# Designing a minibinder against CheW, one mutant at a time

The target is the chemotaxis protein CheW from Betaproteobacteria.

Target sequence: MTANTIEQASLHEYLAYSLGEEGFAVDILKVREIRGYEPPTRIAGAPAHIRGVIDLRGTIVPIVDMRIHAGFANPKLDDSTVVIILDLGQRMVGMVVDGVSDVMRIGAKDIRPVPEMNGFDADYLTGLATHDGAMLMVVDVAALFRTMAGTAAVAEAA

Starting minibinder: SEEEARRARREEYADYGMSEEEFEELDRYVDGLDRGEITLEGRREQLKLWTRVLHRRARRRRAQ

Predicted starting complex, target first:
């Protein structure tokens, strides 16, 4: 392991967010900005988890409700509801989540493999992180949105 | 123009209850995005600022 590799591992930083009682972490290099939730422009016929699109300074960004995608029955829209605007390289996607906590550093030694989950294949869940006694599921958002139904079609329709 | 973009951002952010200093910091970040000049430190700081602003806004709205 080179000195550069060790230094890069120590610089991994995450934005912590929540869906219900569950905590998640996303690499801040994938996060462009965070906004309070405002109802986006609806697209007729879109899947339920696609809330619509917004115009972010000239770019049409699809807004995906992660609570609906995760199967929550009654996702709440309240004052803590936020949209995390992700930069996925060739496109942007907004994630609606129940809240954001903080930006934090999590070392590779504090990230463990995700246990196998019978009947569920979630290859976008890349690790279980611990930070200050809290457990966070590490999400590879590029992988998540590569496989999610409807996100590419919504971007094209907009 | 840059003046029009700044004014539009100020209007966009009006409901968040930002101080002038907070607005100036986020405005500089957006300018940096346009120029491709965002560092890891800059990204970290603006995201921390957003979390503070959003938490404060949520507390204020719940108190109303």
């Amino acid at each position: 392991m080179t000195a550069n590799t060790i230094e890069q591992a120590s610089l991994h930083e995450y934005l912590a967010y929540s869906l219900g009682e569950e905590g998640f972490a996303v690499d801040i290099l994938k996060v462009r900005e965070i906004r309070g939730y405002e109802p986006p422009t609806r697209i007729a016929g879109a899947p339920a988890h696609i809330r619509g699109v917004i115009d972010l300074r000239g770019t049409i960004v699809p807004i995906v409700d992660m609570r609906i995608h995760a199967g929550f029955a009654n996702p709440k829209l309240d004052d803590s509801t936020v949209v995390i605007i992700l930069d996925l390289g060739q496109r942007m996607v907004g994630m609606v989540v129940d809240g954001v906590s903080d930006v934090m550093r999590i070392g590779a030694k504090d990230i463990r493999p995700v246990p196998e989950m019978n009947g569920f294949d979630a290859d976008y869940l890349t690790g279980l992180a611990t930070h200050d006694g809290a457990m966070l599921m590490v999400v590879d958002v590029a992988a998540l949105f590569r496989t999610m139904a409807g996100t590419a079609a919504v971007a094209e329709a907009a | 123009s840059e003046e029009e973009a700044r004014r539009a951002r100020r209007e966009e952010y009006a409901d968040y209850g930002m101080s002038e200093e907070e607005f100036e910091e986020l405005d500089r970040y957006v300018d940096g995005l346009d120029r491709g000049e965002i560092t890891l430190e800059g990204r970290r700081e603006q995201l921390k600022l957003w979390t503070r602003v959003l938490h404060r806004r949520a507390r204020r709205r719940r108190a109303q």

All structures and binding changes here come from a computational model assessing predicted interfaces, not from measurements.

## 1. Position 16

The mutation is Y to K at position 16, in a binder loop. The tyrosine rests against the target's G36 and hydrogen-bonds to its backbone.

Predicted binding is sharply reduced. The lysine forms a salt bridge with target E38 but leaves G36, and binder Y29 loses its backbone bond to target R32. Glycine exposes the backbone around it, which probably suits a flat ring better than a flexible, charged chain.

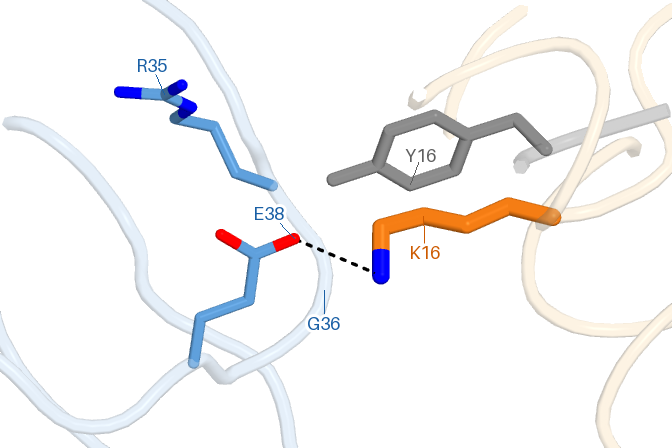
Y to K at position 16 near target R35, G36 and E38, with the old side chain in gray, the new one in orange and target residues in blue. Here and below, any dashes link polar atoms that lie close in one sampled model; only those that persist from model to model count as bonds in the text.

## 2. Positions 16, 43 and 58

This mutant combines Y to I at position 16, R to V at position 43 and A to D at position 58. On the target, Y16 bonds to the backbone of G36, R43 bonds to that of V31, and A58 touches D79.

The result is a large predicted loss, and the model cannot place the binder reliably. Neither isoleucine nor valine has a side chain that can hydrogen-bond, and the aspartate might repel target D79, but their effects cannot be separated.

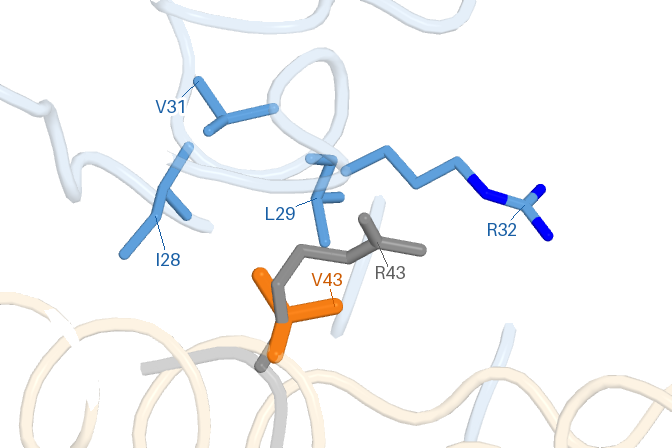
R to V at position 43, with target I28, L29, V31 and R32.

## 3. Position 12

Next is E to Y at position 12, in the binder's first helix, where the glutamate forms a salt bridge with target R35.

This is expected to hurt. The tyrosine bonds to the target's G36 backbone and leans against E38, but these contacts apparently do not make up for the lost charge pair.

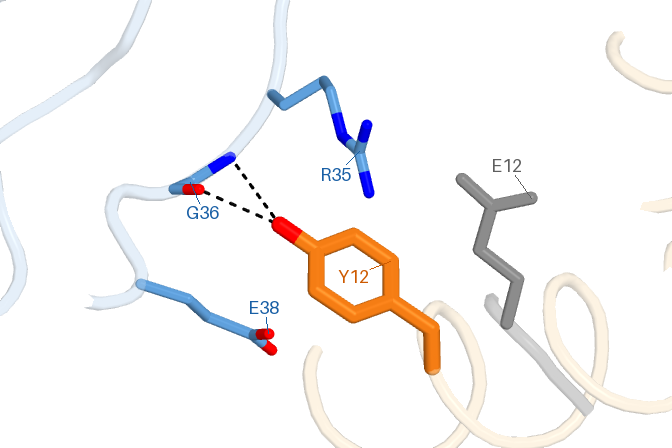
E to Y at position 12, with target R35, G36 and E38.

## 4. Positions 43, 47 and 50

The binder's third helix gets R to M at position 43, L to I at position 47 and W to F at position 50. R43 bonds to the target's V31 backbone, L47 nestles among target I28, V31 and I34, and W50 covers target I34 and R35.

Predicted affinity decreases steeply. M43 touches target L29 without the backbone bond, I47 trades target I34 for V103, and F50 keeps I34 but no longer reaches R35. Binder Y29 and L33 also leave target R32. The substitutions at 47 and 50 look conservative, but this patch may need a precise shape, and any of the three mutations could be responsible.

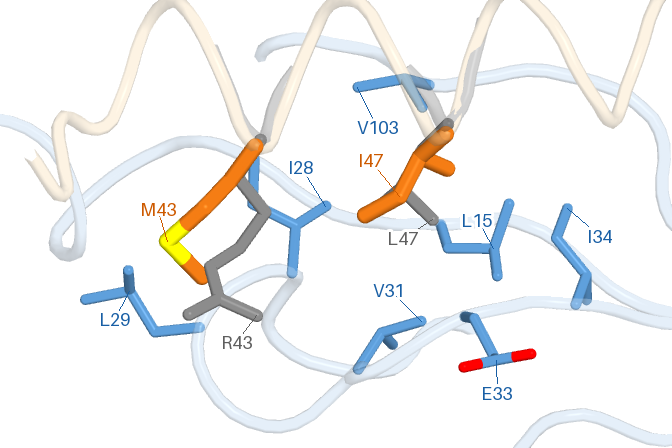
L to I at position 47 and R to M at position 43, with target residues including I28, L29, V31, I34 and V103.

## 5. Position 54

Here the mutation is L to K at position 54. The leucine, on the third helix, lies against target I34 and V82.

It is predicted to diminish binding severely, and no trustworthy bound arrangement emerges. The likely problem is the cost of burying a charge against hydrophobic side chains.

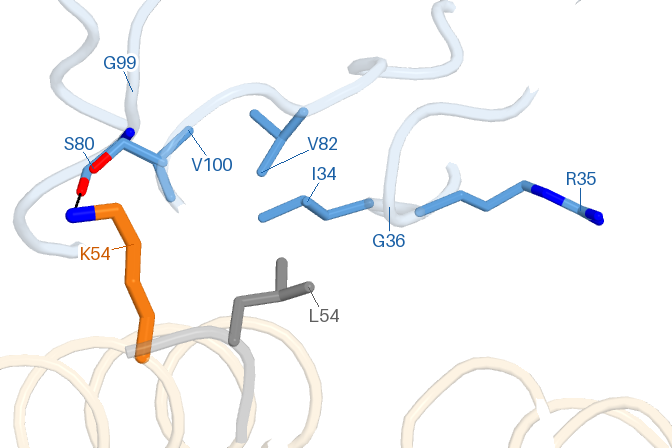
L to K at position 54, with target residues including I34, R35 and V82.

## 6. Positions 16 and 58

This mutant pairs Y to H at position 16 with A to V at position 58. The tyrosine sits on target G36 and bonds to its backbone, while the alanine touches target D79.

Predicted binding is reduced. Yet histidine keeps the tyrosine's interactions with G36, and valine reaches target S80 as well as D79. Binder R9 ends up near the like-charged target R57, while binder D34 pairs with target R32. These contacts offer no clear explanation, and either mutation could be the cause.

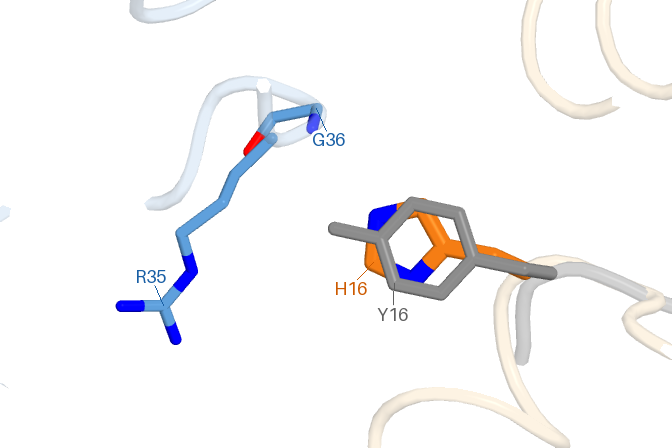
Y to H at position 16, with target R35 and G36.

## 7. Positions 29 and 62

The mutations are Y to T at position 29, in the second helix, and R to H at position 62, near the binder's end. Y29 hydrogen-bonds to the target's R32 backbone, and R62 to target S80.

Predicted binding is essentially unchanged, so the starting design remains the current lead. T29 has no lasting contact with the target, and H62 only grazes target D79. The lost hydrogen bonds may matter little, or a new salt bridge between binder D34 and target R32 may compensate.

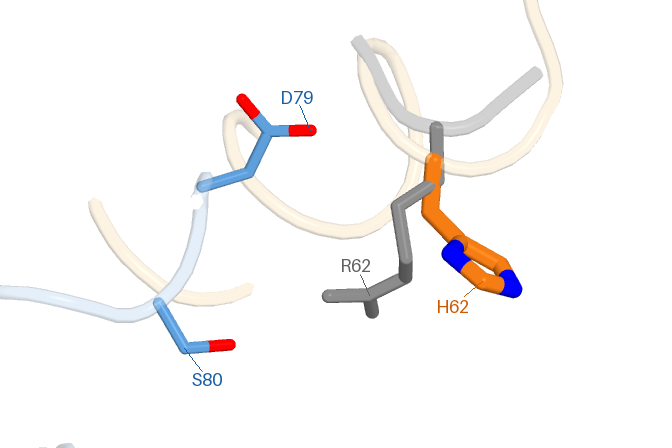
R to H at position 62, with target D79 and S80.

## 8. Position 46

Now comes Q to Y at position 46, on the third helix. The glutamine hydrogen-bonds to the backbone of target R32.

This is predicted to boost binding, and the mutant becomes the current lead. The tyrosine lies against target E33 and bonds to the backbone of I34, while binder D34 picks up contact with target R57. Tyrosine probably suits this strand because it can still bond to the backbone while covering more surface.

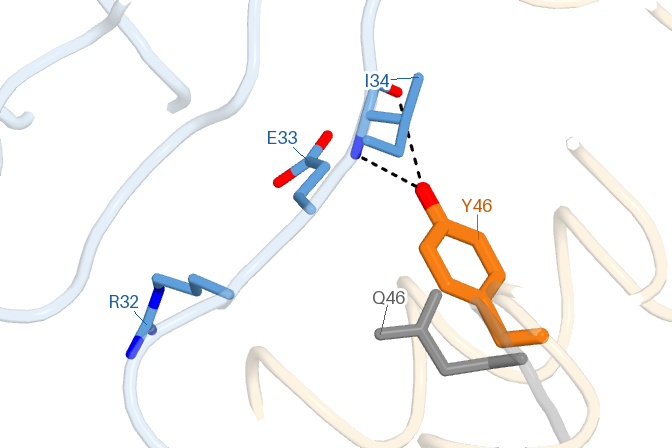
Q to Y at position 46, with target R32, E33 and I34.

## 9. Position 43

On the current lead, which now carries Y46, the mutation is R to V at position 43. The arginine reaches the backbone of target V31 with a hydrogen bond.

Predicted affinity decreases. Valine touches target I28 but cannot make that bond, and binder L33 and D34 lose contacts with target E33 and R57. Binder K48 does gain a salt bridge with target D102. Arginine's reach and polar tip likely fit here better than a short, branched side chain, which is also less comfortable in a helix.

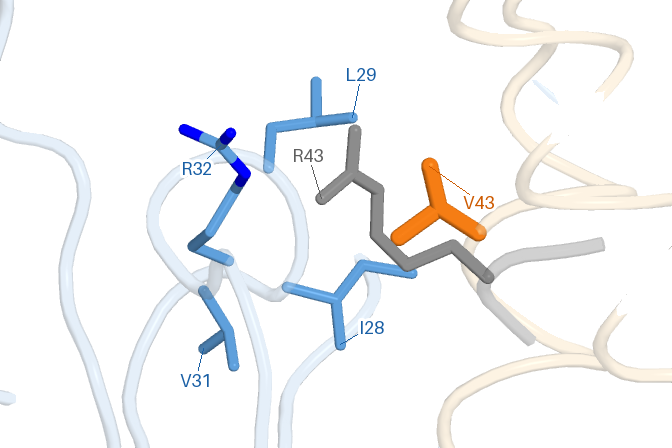
R to V at position 43, with target I28, L29, V31 and R32.

## 10. Positions 9 and 44

This mutant has R to Y at position 9 and R to A at position 44. R9, in the first helix, makes no persistent target contact. R44 lies along target E13 and forms a salt bridge with it, though it is also near the positive target R105.

The pair is expected to hurt badly. Y9 hydrogen-bonds to target R57, whose contacts with binder D34 disappear, and A44 merely brushes target E13, I28 and V103. Losing the E13 salt bridge is a plausible cause, although Y9 may contribute.

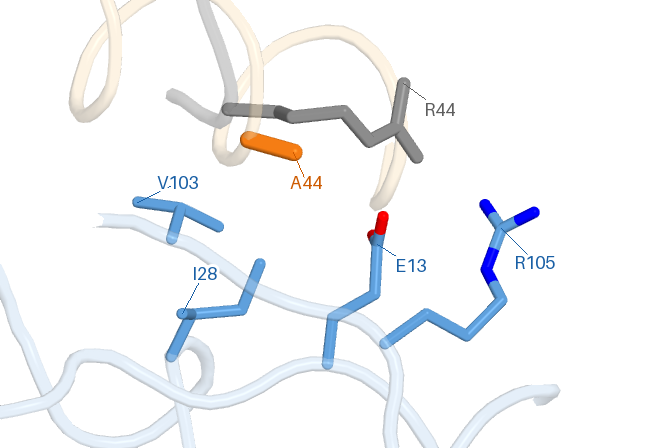
R to A at position 44, with target E13, I28, V103 and R105.

## 11. Positions 13, 32 and 51

The mutations are Y to F at position 13, G to L at position 32 and T to I at position 51, one in each binder helix. Y13 and G32 have no regular target partner, while T51 sits against target S101 and D102.

Together they give a predicted gain, and all three join the current lead. I51 keeps the threonine's contacts and extends to target L15. F13 skims target E33 and R57, L32 stays off the target, and binder Y16 regains its hold on target G36. Isoleucine may fill a hydrophobic spot better, and replacing glycine may steady the second helix, but neither is tested alone.

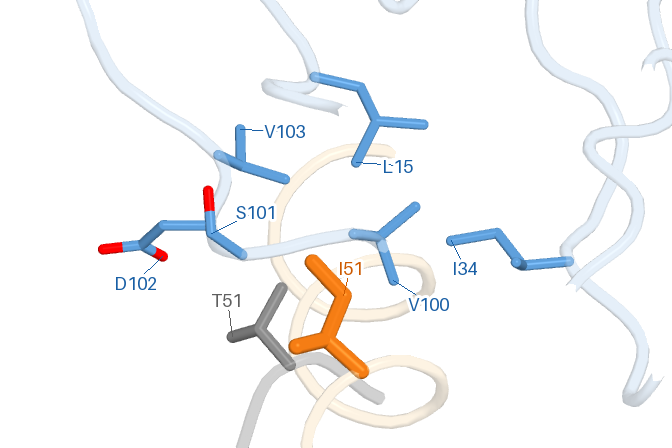
T to I at position 51, with target residues including L15, V100, S101 and D102.

## 12. Positions 12, 44 and 62

This mutant combines E to R at position 12, R to N at position 44 and R to H at position 62. In the current lead, E12 forms salt bridges with target R35 and R57, R44 pairs with target E13 and touches V103, and R62 meets target D79 and S80.

A large predicted loss follows. R12 finds target E38 but puts a positive charge beside R35. N44 holds target E13 by only a hydrogen bond, and H62 hardly reaches D79. Since H62 is tolerated in mutant 7, the disrupted charge pairs at 12 and 44 are the likelier causes.

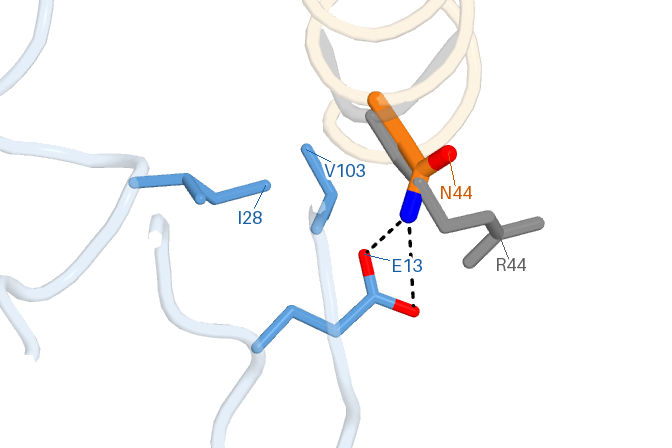
R to N at position 44, with target E13, I28 and V103.

## 13. Position 11

The mutation is E to V at position 11, a first-helix residue with no sustained target contact.

Predicted binding stays about level, and the current lead keeps its glutamate. The valine does not engage the target either, which probably explains why this position tolerates a swap despite being next to binder E12.

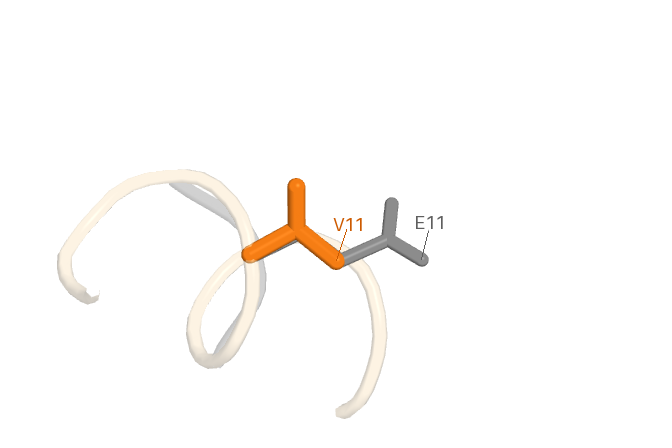
E to V at position 11, with no target residue close enough to draw.

## 14. Positions 19 and 23

Here we have S to T at position 19, in a binder loop, and F to W at position 23, in the second helix. Neither original residue is in steady touch with the target.

Predicted binding is improved, and both mutations are carried into the current lead. The new side chains also stay off the target. Elsewhere, binder I51 gains target V100, while binder E12, Y16 and Y46 lose some packing. The contacts do not explain the gain, though a subtle change in how the binder's helices sit together is possible.

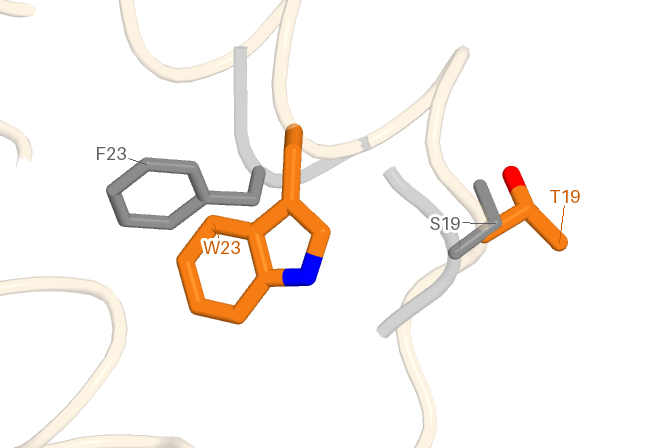
S to T at position 19 and F to W at position 23, with no target residue near enough to show.

## 15. Positions 12 and 48

This mutant has E to D at position 12 and K to L at position 48. E12 pairs with target R35 and R57, while K48 pairs with target D102 and rests on V103.

Predicted affinity holds roughly steady, and neither mutation is kept. The shorter aspartate retains its salt bridges with R35 and R57, suggesting that charge matters more than length here. Leucine keeps the V103 contact but gives up the D102 pairing. Binder R43 also loses its bond to target V31, so that bond alone may not explain the predicted loss in mutant 9.

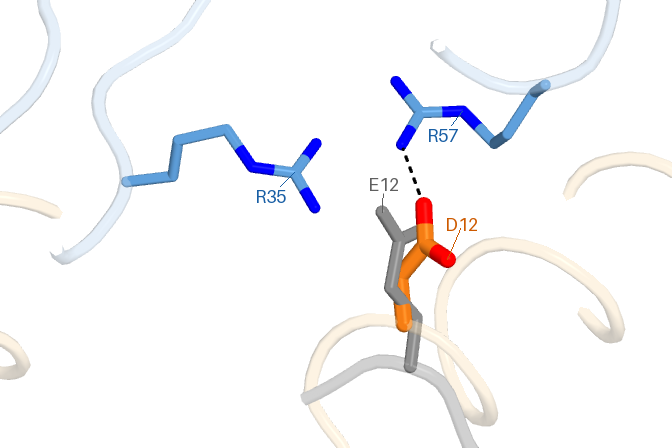
E to D at position 12, with target R35 and R57.

## 16. Positions 54 and 62

The mutations are L to Y at position 54 and R to H at position 62. L54 fits against target I34, R35 and V82, and R62 touches target D79 and bonds to S80.

Predicted binding is greatly reduced. The tyrosine keeps V82 but shifts from I34 and R35 toward target G36, and H62 comes away from the target. Binder I51 also loses target V100. Given mutant 7, position 54 is the stronger suspect: a bulky ring with a polar tip may fit poorly where leucine sits.

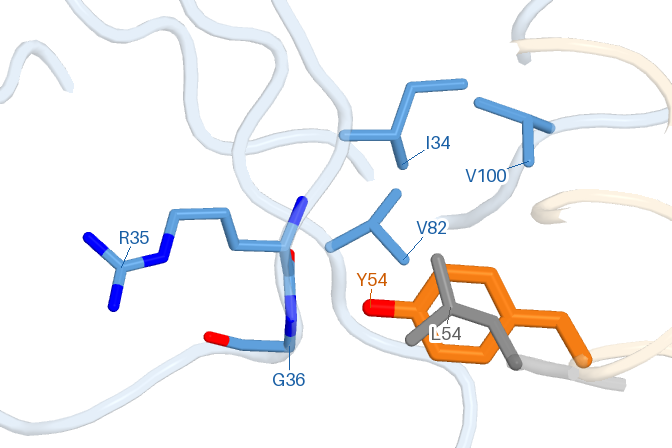
L to Y at position 54, with target I34, R35, G36, V82 and V100.

## 17. Position 47

Next is L to F at position 47, where the leucine occupies the patch formed by target I28, V31 and I34.

The model gives a predicted loss. Phenylalanine keeps I28 and V31 but swaps I34 for target R32 and E33, and neighboring binder R43 loses its hold on I28 and V31. The ring is probably too large to settle into the same space.

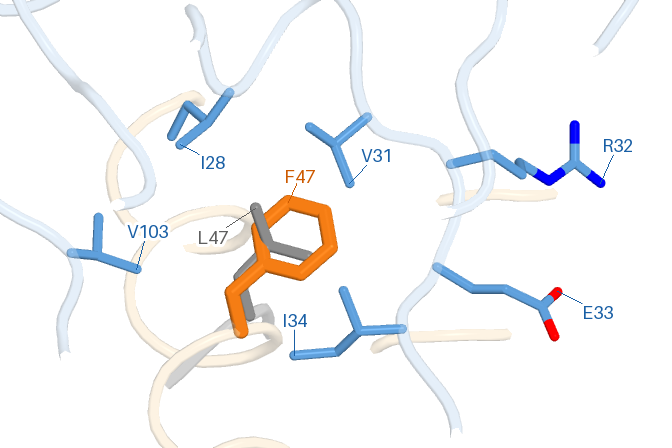
L to F at position 47, with target I28, V31, R32, E33, I34 and V103.

## 18. Position 16

The mutation is Y to R at position 16. In the current lead, this tyrosine hydrogen-bonds to the backbone of target G36.

It is predicted to diminish binding strongly. The arginine makes only glancing contact with target G36 and E38, and binder R62 loses target D79 and S80. As with lysine, a long, positive side chain seems a poor substitute for a ring that bonds to this backbone.

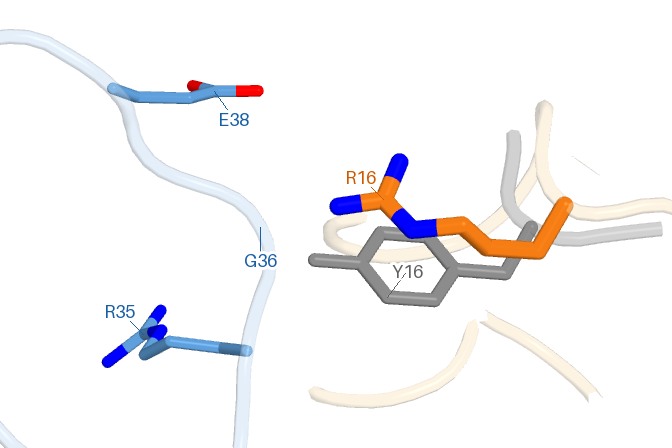
Y to R at position 16, with target R35, G36 and E38.

## What this target wants from a binder

The best design overall is mutant 14, which differs from the start by F13, T19, W23, L32, Y46 and I51. Its predicted binding is much improved, and its interface is modelled with confidence.

Final sequence: SEEEARRARREEFADYGMTEEEWEELDRYVDLLDRGEITLEGRREYLKLWIRVLHRRARRRRAQ

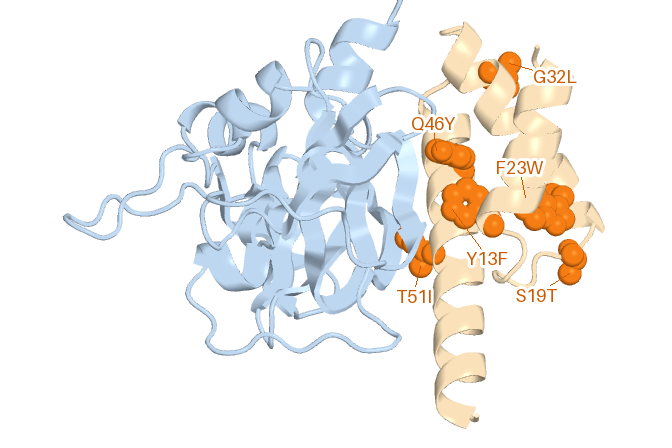
The final complex, with the target in pale blue, the binder in pale orange and side chains that differ from the start as orange spheres.

The predictions favor a closely fitted hydrophobic face on the binder's third helix. L47, W50, I51 and L54 together cover target L15, I28, V31, I34, V82 and V100. Leucine is the preferred residue of those tried at 47 and 54, while the evidence for W50 and I51 comes only from combined mutations.

Around that face, they favor side chains that can bond to the target's backbone: tyrosine at 16 for G36, arginine at 43 for V31, and tyrosine at 46 for the R32 to I34 strand (R32 in the final model). They also favor an acid at 12, facing target R35 and R57, and probably arginine at 44, facing target E13. Binder positions 11, 29, 48 and 62 look more tolerant, and residues away from the interface, such as 19 and 23, may still improve predicted binding.

The changes to avoid, on these predictions, are lysine or arginine at 16, valine at 43, a ring at 47, a charge or probably a ring at 54, and loss of the charge pairs at 12 and 44.